Client: What surface does my minibinder cover on its target, an ArsR family DNA-binding transcriptional regulator from Bradyrhizobium?

Target: MVDTDIFKALADPTRRKVFEKLAGGSLNASALRDGLEISQPAMSQHLAVLRAAGLVREQRQGRFVNYEVDPDGIASIGTWLARYRAYWPKRIEALSDLLKDMDQ

Starting binder: SFPLLFVFFFVKLMTVLDEVKAMPNDDDSLQAIKDKFEDLIDYMKDYIAALKAAGESQEDIDLAEAFKELPKKLRNIIRDILESRRRR

The two are predicted to dock like this:
């Protein structure tokens, strides 16, 4: 099921930050690295994962490659989240138990 | 776009859930996390209002309502913990 890869792509905190930056507009890889303490090869790998999941696409602008949110991938995510409704109550319940254990 | 805004909520929620797992067990940390869940609840209230104003489907509105309940449940638990600690 291809949409399991979407959840995995966004499970990483760095990839979430990359996605949030791109939601603000198209950026090249160098601009995306600003404020993220990661190497250029690591950024390339994160972008490859986001592209494979359909969340991000390349946009060529002359000689330069920019990245942007992929509208086709984004359009499909709502349907996927609806199918995974049962997943979220279980995850929230586990965190509820964690919080209750903190209070003893 | 509405799908992008929904994904944005999801991204922010996952970030706060990670913070819950890592936070120190003290009142300031609990309060900071509670405030973040309140921001997510408010975000979804605004998102739902926008869906209704745009005439979007009831299915989309119901889904957004279901996802709003997730941060609300955790916010309520933290609120109860903080209230209990104030009584001690």
């Amino acid at each position: 099921m291809v949409d399991t890869d979407i959840f995995k792509a966004l499970a990483d905190p760095t990839r979430r930050k990359v996605f949030e930056k791109l939601a603000g507009g198209s950026l090249n890889a160098s601009a995306l690295r600003d404020g993220l303490e990661i190497s250029q090869p690591a950024m390339s790998q994160h972008l490859a994962v986001l592209r494979a999941a359909g969340l991000v696409r390349e946009q060529r602008q002359g000689r330069f490659v920019n990245y942007e949110v992929d509208p086709d991938g984004i359009a499909s995510i709502g349907t996927w989240l609806a199918r995974y409704r049962a997943y979220w109550p279980k995850r929230i319940e586990a965190l509820s138990d964690l919080l209750k254990d903190m209070d003893q | 776009s509405f799908p992008l805004l929904f994904v944005f909520f999801f991204v922010k929620l996952m970030t706060v859930l990670d913070e819950v797992k890592a936070m120190p067990n003290d009142d300031d940390s609990l309060q900071a996390i509670k405030d973040k869940f309140e921001d997510l609840i408010d975000y979804m209230k605004d998102y739902i209002a926008a869906l209704k104003a745009a005439g979007e489907s009831q299915e989309d509105i119901d889904l957004a309502e279901a996802f709003k309940e997730l941060p609300k449940k955790l916010r309520n638990i933290i609120r109860d913990i903080l209230e209990s600690r104030r009584r001690r």

Consultant: A mostly helical surface, where hydrophobic side chains are flanked by charged ones. The binder covers it with helices 1 and 3 and a loop. Every structure and binding effect here is computed rather than measured.

Client: Let's name target residues like R16 and binder residues by position, and call the best design so far the template. My first variant has V to E at position 11, L to I at 17, K to G at 21 and N to M at 25. The valine touches L10, R16, F19 and E20, the leucine I92 and L95, and the lysine L95, while the asparagine hydrogen-bonds to M102's backbone. Keep, cut, or indifferent?

Consultant: Cut; predicted binding worsens greatly, and no reliable bound arrangement emerges. Burying a charge near L10 and F19 may hurt, and glycine can loosen a helix, but the four effects can't be separated.

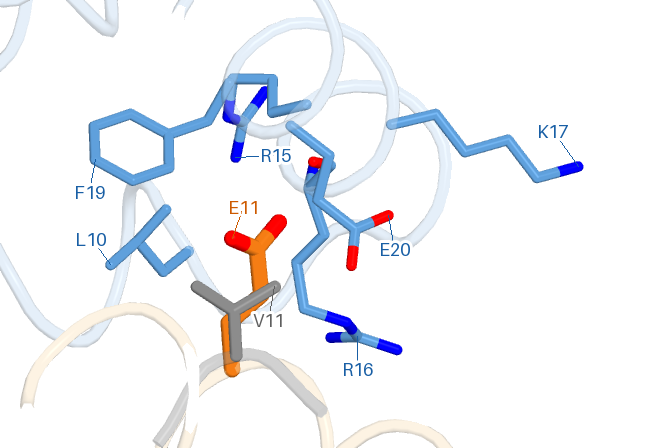
V to E at position 11, overlaid on the template's pose near L10, R16, F19 and E20, with the old side chain gray, the new orange and target residues blue. Dashes in these pictures mark polar contacts in a single prediction; some don't hold up in repeat predictions, and the text doesn't count them.

Client: In helix 1, the leucine at 4 rests against F19 and I74. Does L to D at position 4 sacrifice binding strength?

Consultant: Yes, predicted strength drops, and the binder's placement becomes uncertain. Aspartate probably sheds water without finding a partner on that greasy patch.

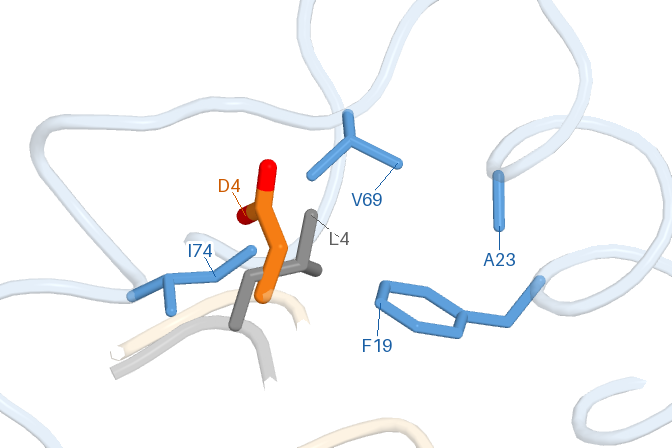
L to D at position 4, near F19, V69 and I74.

Client: In helix 3, F to M at position 67 replaces a ring touching L81 and W88. Could that weaken the interaction?

Consultant: Unlikely; it is expected to stay similar. Methionine keeps only the W88 contact, but a flexible hydrophobic chain seems adequate. The template stands.

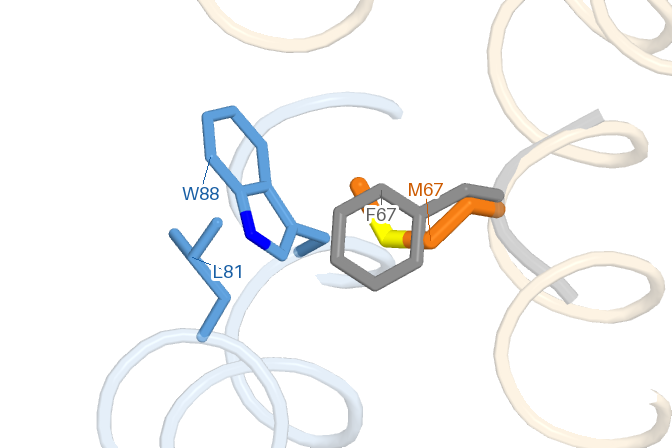
F to M at position 67, beside L81 and W88.

Client: I to G at position 78 removes a helix 3 side chain that meets L99. Should it go into the affinity-maturation round?

Consultant: Optional; modelled binding seems unaffected, so the template stays. Glycine makes no lasting contact, and the salt bridge from position 12 to E20 also disappears. Other binder residues around L99 may suffice.

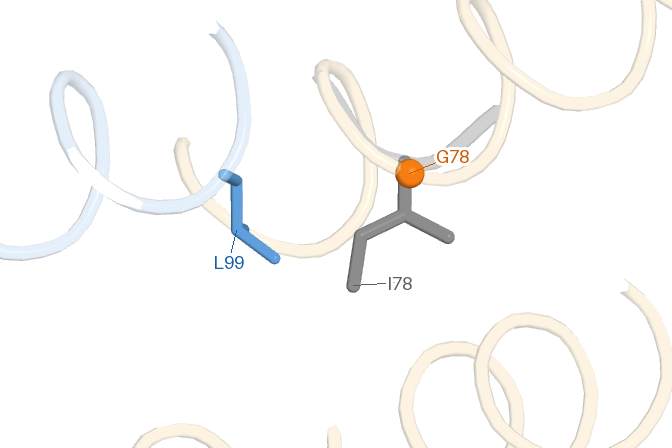
I to G at position 78, opposite L99.

Client: Now V to Y at position 11, K to V at 21, L to Q at 63 and F to Y at 67. The originals touch, respectively, the patch around L10 and F19, L95, A82 with R85, and L81 with W88. Pick the word: stronger or weaker?

Consultant: Weaker, by prediction, with no dependable pose to inspect. Tyrosine may be too bulky at 11, though any of these mutations could contribute. None carries forward.

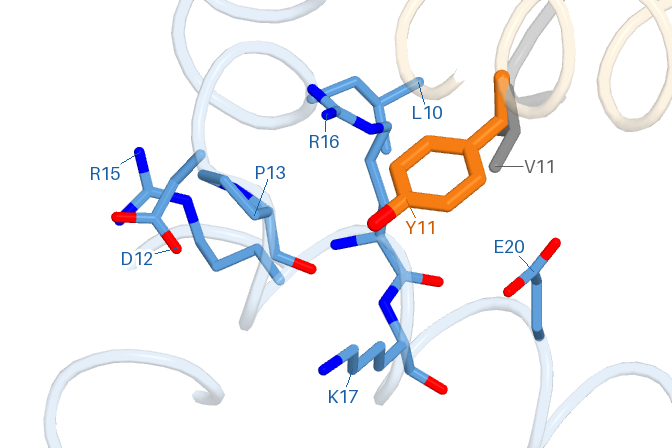
V to Y at position 11, overlaid on the template's pose near L10, R16 and E20.

Client: Give me a call on L to Y at position 70, where helix 3 leans on W88 and I92: keep, cut, or indifferent?

Consultant: Keep; predicted binding improves, and this becomes the template. Tyrosine has the same partners, so contacts alone don't explain it. Its broad ring may cover them better.

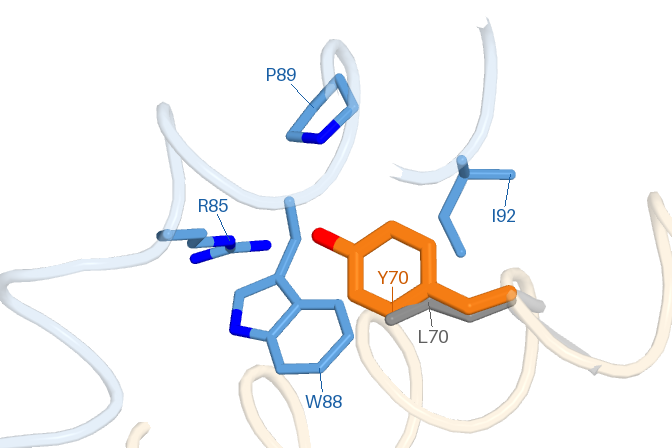
L to Y at position 70, with W88, P89 and I92.

Client: The leucine at 63, in helix 3, now touches L81 and A82. Does L to E at position 63 sacrifice strength?

Consultant: No, computed strength is preserved. Glutamate retains only A82, and perhaps its charge can stay in water at the interface's edge. The template keeps leucine.

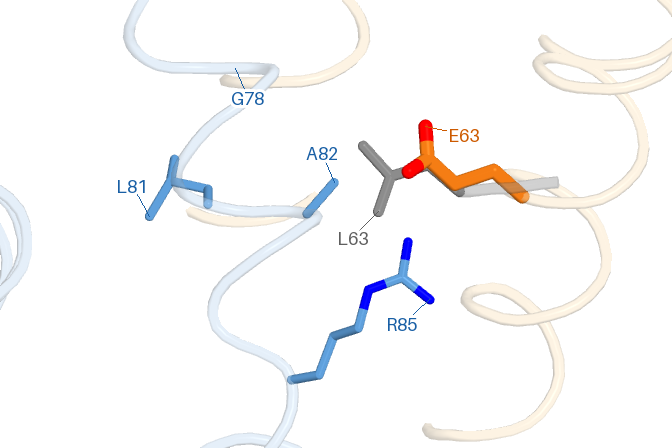
L to E at position 63, near L81, A82 and R85.

Client: K to E at position 21 changes a helix 1 lysine that touches L95 and lies near R91. Could it weaken the interaction?

Consultant: Unlikely; it is predicted to strengthen it, and it joins the template. Glutamate still touches L95 and forms a salt bridge with R91. Turning repulsion into attraction is the likely reason, though contacts also shift along helix 1.

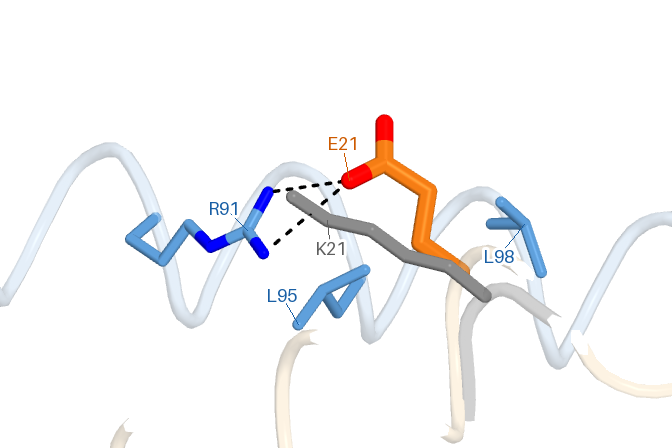
K to E at position 21, with R91 and L95.

Client: The valine at 7, in helix 1, nestles among F19, I74 and I77. Should V to L at position 7 go into affinity maturation?

Consultant: No; on this template it seems to undermine predicted binding. Leucine meets the same residues, but position 3 loses A75, and position 6 moves from G78 and A82 to L81. The extra bulk may nudge the helix.

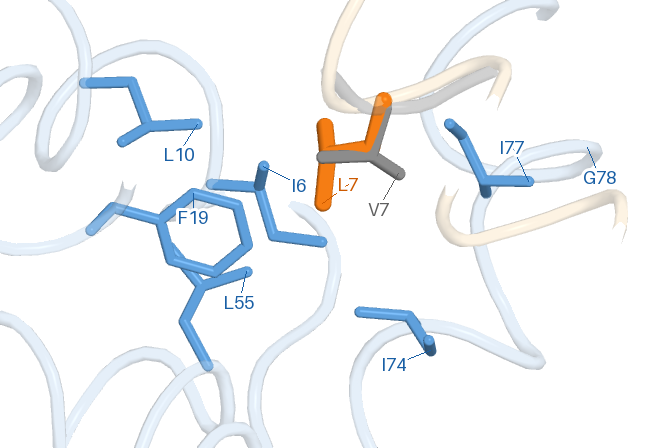
V to L at position 7, among F19, I74 and I77.

Client: Take F to W at position 67, where the ring currently touches A82 and W88. Stronger or weaker?

Consultant: Weaker in the model, so phenylalanine stays. Tryptophan keeps both partners, adds R85 and hydrogen-bonds to A82's backbone, yet helix 1 contacts rearrange, with position 7 losing I77 and position 8 losing F19. A larger ring may gain locally while disturbing the wider fit.

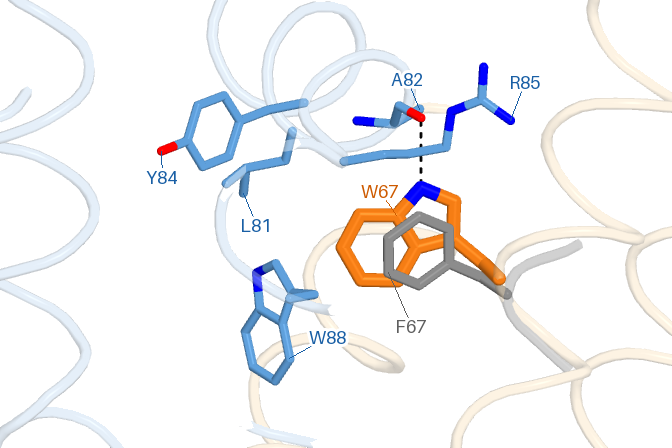
F to W at position 67, with A82, R85 and W88.

Client: What about F to I at position 6, whose ring lies over G78 and A82: keep, cut, or indifferent?

Consultant: Cut; computed binding worsens. Isoleucine touches L81 instead, and position 67 loses W88. Small target residues leave a shallow surface that a ring probably covers better than a branched chain.

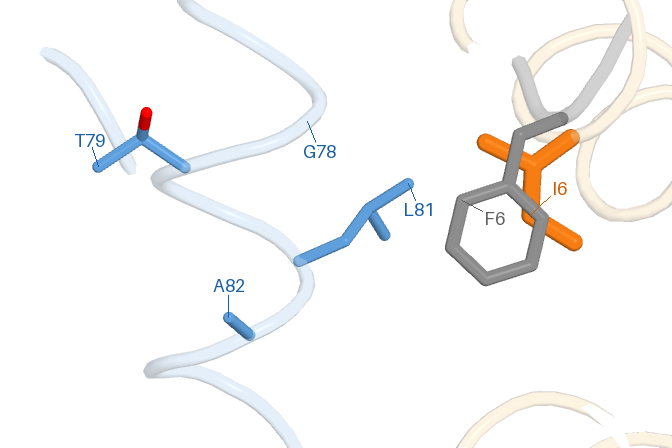
F to I at position 6, near G78, L81 and A82.

Client: Midway along helix 1, methionine contacts F7, L10, R16 and W88. Does M to D at position 14 sacrifice strength?

Consultant: Yes, the predicted loss is large, so methionine stays. Aspartate keeps F7 and W88, hydrogen-bonds to Y87 and pairs with R91, but gives up L10 and R16, while the helix's start loses contacts. The polar bonds probably can't repay burying a charge.

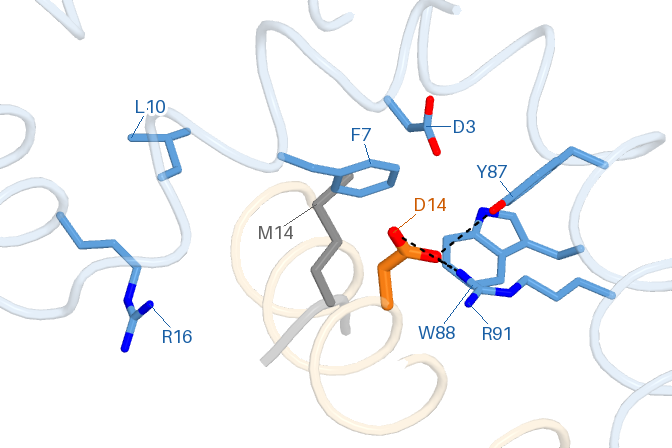
M to D at position 14, with F7, L10, Y87, W88 and R91.

Client: One turn along, leucine sits against R91, I92 and L95. Could L to K at position 17 weaken the interaction?

Consultant: Yes, it is expected to, and the template is unchanged. Lysine retains R91 and L95 but loses I92, and the salt bridge from position 18 to R91 goes. A positive charge likely suits neither the arginine nor its oily neighbors.

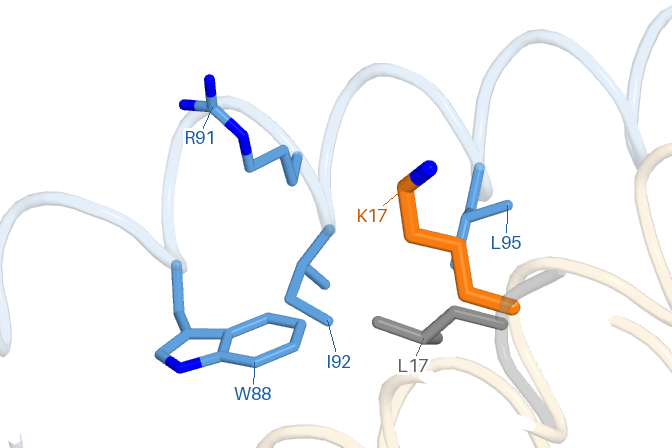
L to K at position 17, beside R91, I92 and L95.

Client: F to L at position 8 replaces a helix 1 ring touching F19, E20 and A23. Does it belong in the maturation round?

Consultant: Yes; it seems to boost predicted binding and enters the template. Leucine has the same partners, so the cause is unclear. A smaller side chain may settle there more easily.

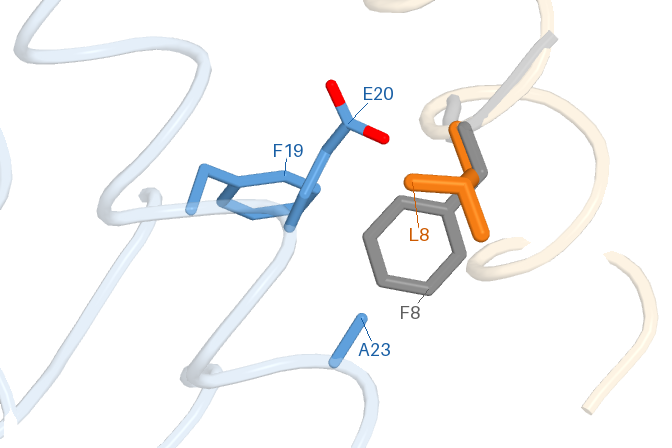
F to L at position 8, against F19, E20 and A23.

Client: On this template, consider V to L at position 7 again, with valine still touching F19, I74 and I77. Stronger or weaker?

Consultant: Neither; modelled binding is about equal, so valine remains. Leucine keeps those partners, and positions 3 and 6 shift as before, so those shifts alone can't explain the earlier loss. Perhaps the smaller neighbor at 8 makes leucine tolerable.

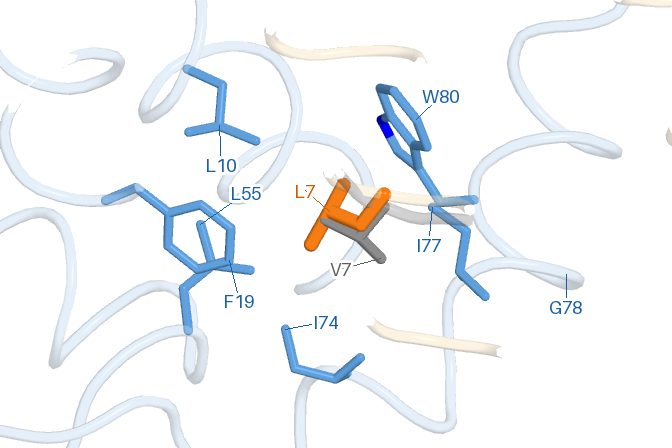
V to L at position 7, with F19, I74, I77 and W80.

Client: Now combine V to L at position 7, F to I at 10, M to V at 23 and D to N at 46. The valine is placed as before, the phenylalanine touches L81, A82 and W88, the loop methionine meets M102, and the helix 2 aspartate has no regular target partner. Keep, cut, or indifferent?

Consultant: Keep all four; predicted binding improves. Leucine touches F19 and I77, isoleucine W80 and W88, and valine M102, while asparagine stays off the interface. Shrinking position 10 may complement enlarging 7, but no single mutation can be credited.

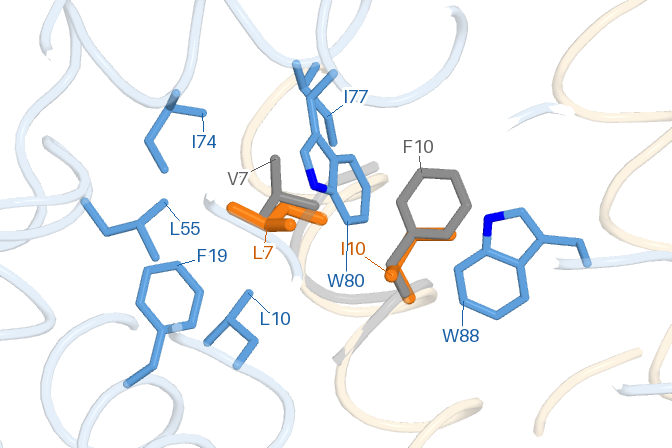
V to L at position 7 and F to I at position 10, with F19, I77, W80 and W88.

Client: Which design ranks best overall?

Consultant: That last variant, which is predicted to bind far better than the start and has a confidently modelled interface. It carries leucine at 7 and 8, isoleucine at 10, glutamate at 21, valine at 23, asparagine at 46 and tyrosine at 70.

Final binder: SFPLLFLLFIVKLMTVLDEVEAVPNDDDSLQAIKDKFEDLIDYMKNYIAALKAAGESQEDIDLAEAFKEYPKKLRNIIRDILESRRRR

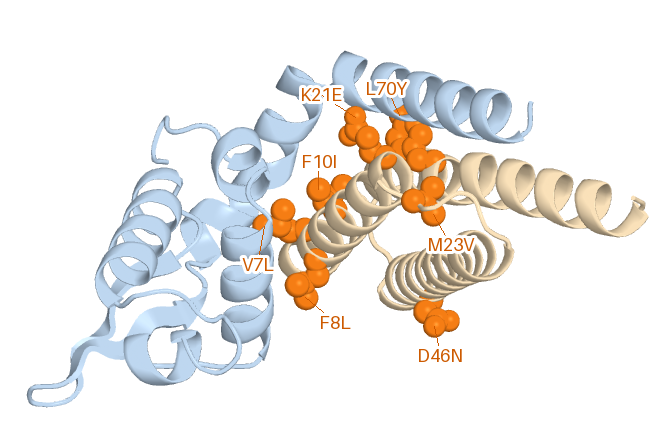
The final complex, with the target pale blue, the binder pale orange and side chains that differ from the start as orange spheres.

Client: So what does this target want from a binder?

Consultant: The predictions favor a closely fitted hydrophobic face on helix 1: leucine at 4 and 8 by F19, phenylalanine at 6, methionine at 14 by F7 and L10, and leucine at 17 by I92 and L95. Aliphatic chains at 7, 10 and 11 complete it, though 7 depends on context, and 10 and 11 change only in combinations. Alongside, acidic side chains at 18 and 21 answer the target's arginines, R16 and R91.

On helix 3, they favor tyrosine at 70 and phenylalanine or methionine at 67, both against W88, while 63 and 78 tolerate the changes tried. They disfavor aspartate at 4 or 14, lysine near R91, and tryptophan at 67, even when a mutation adds hydrogen bonds.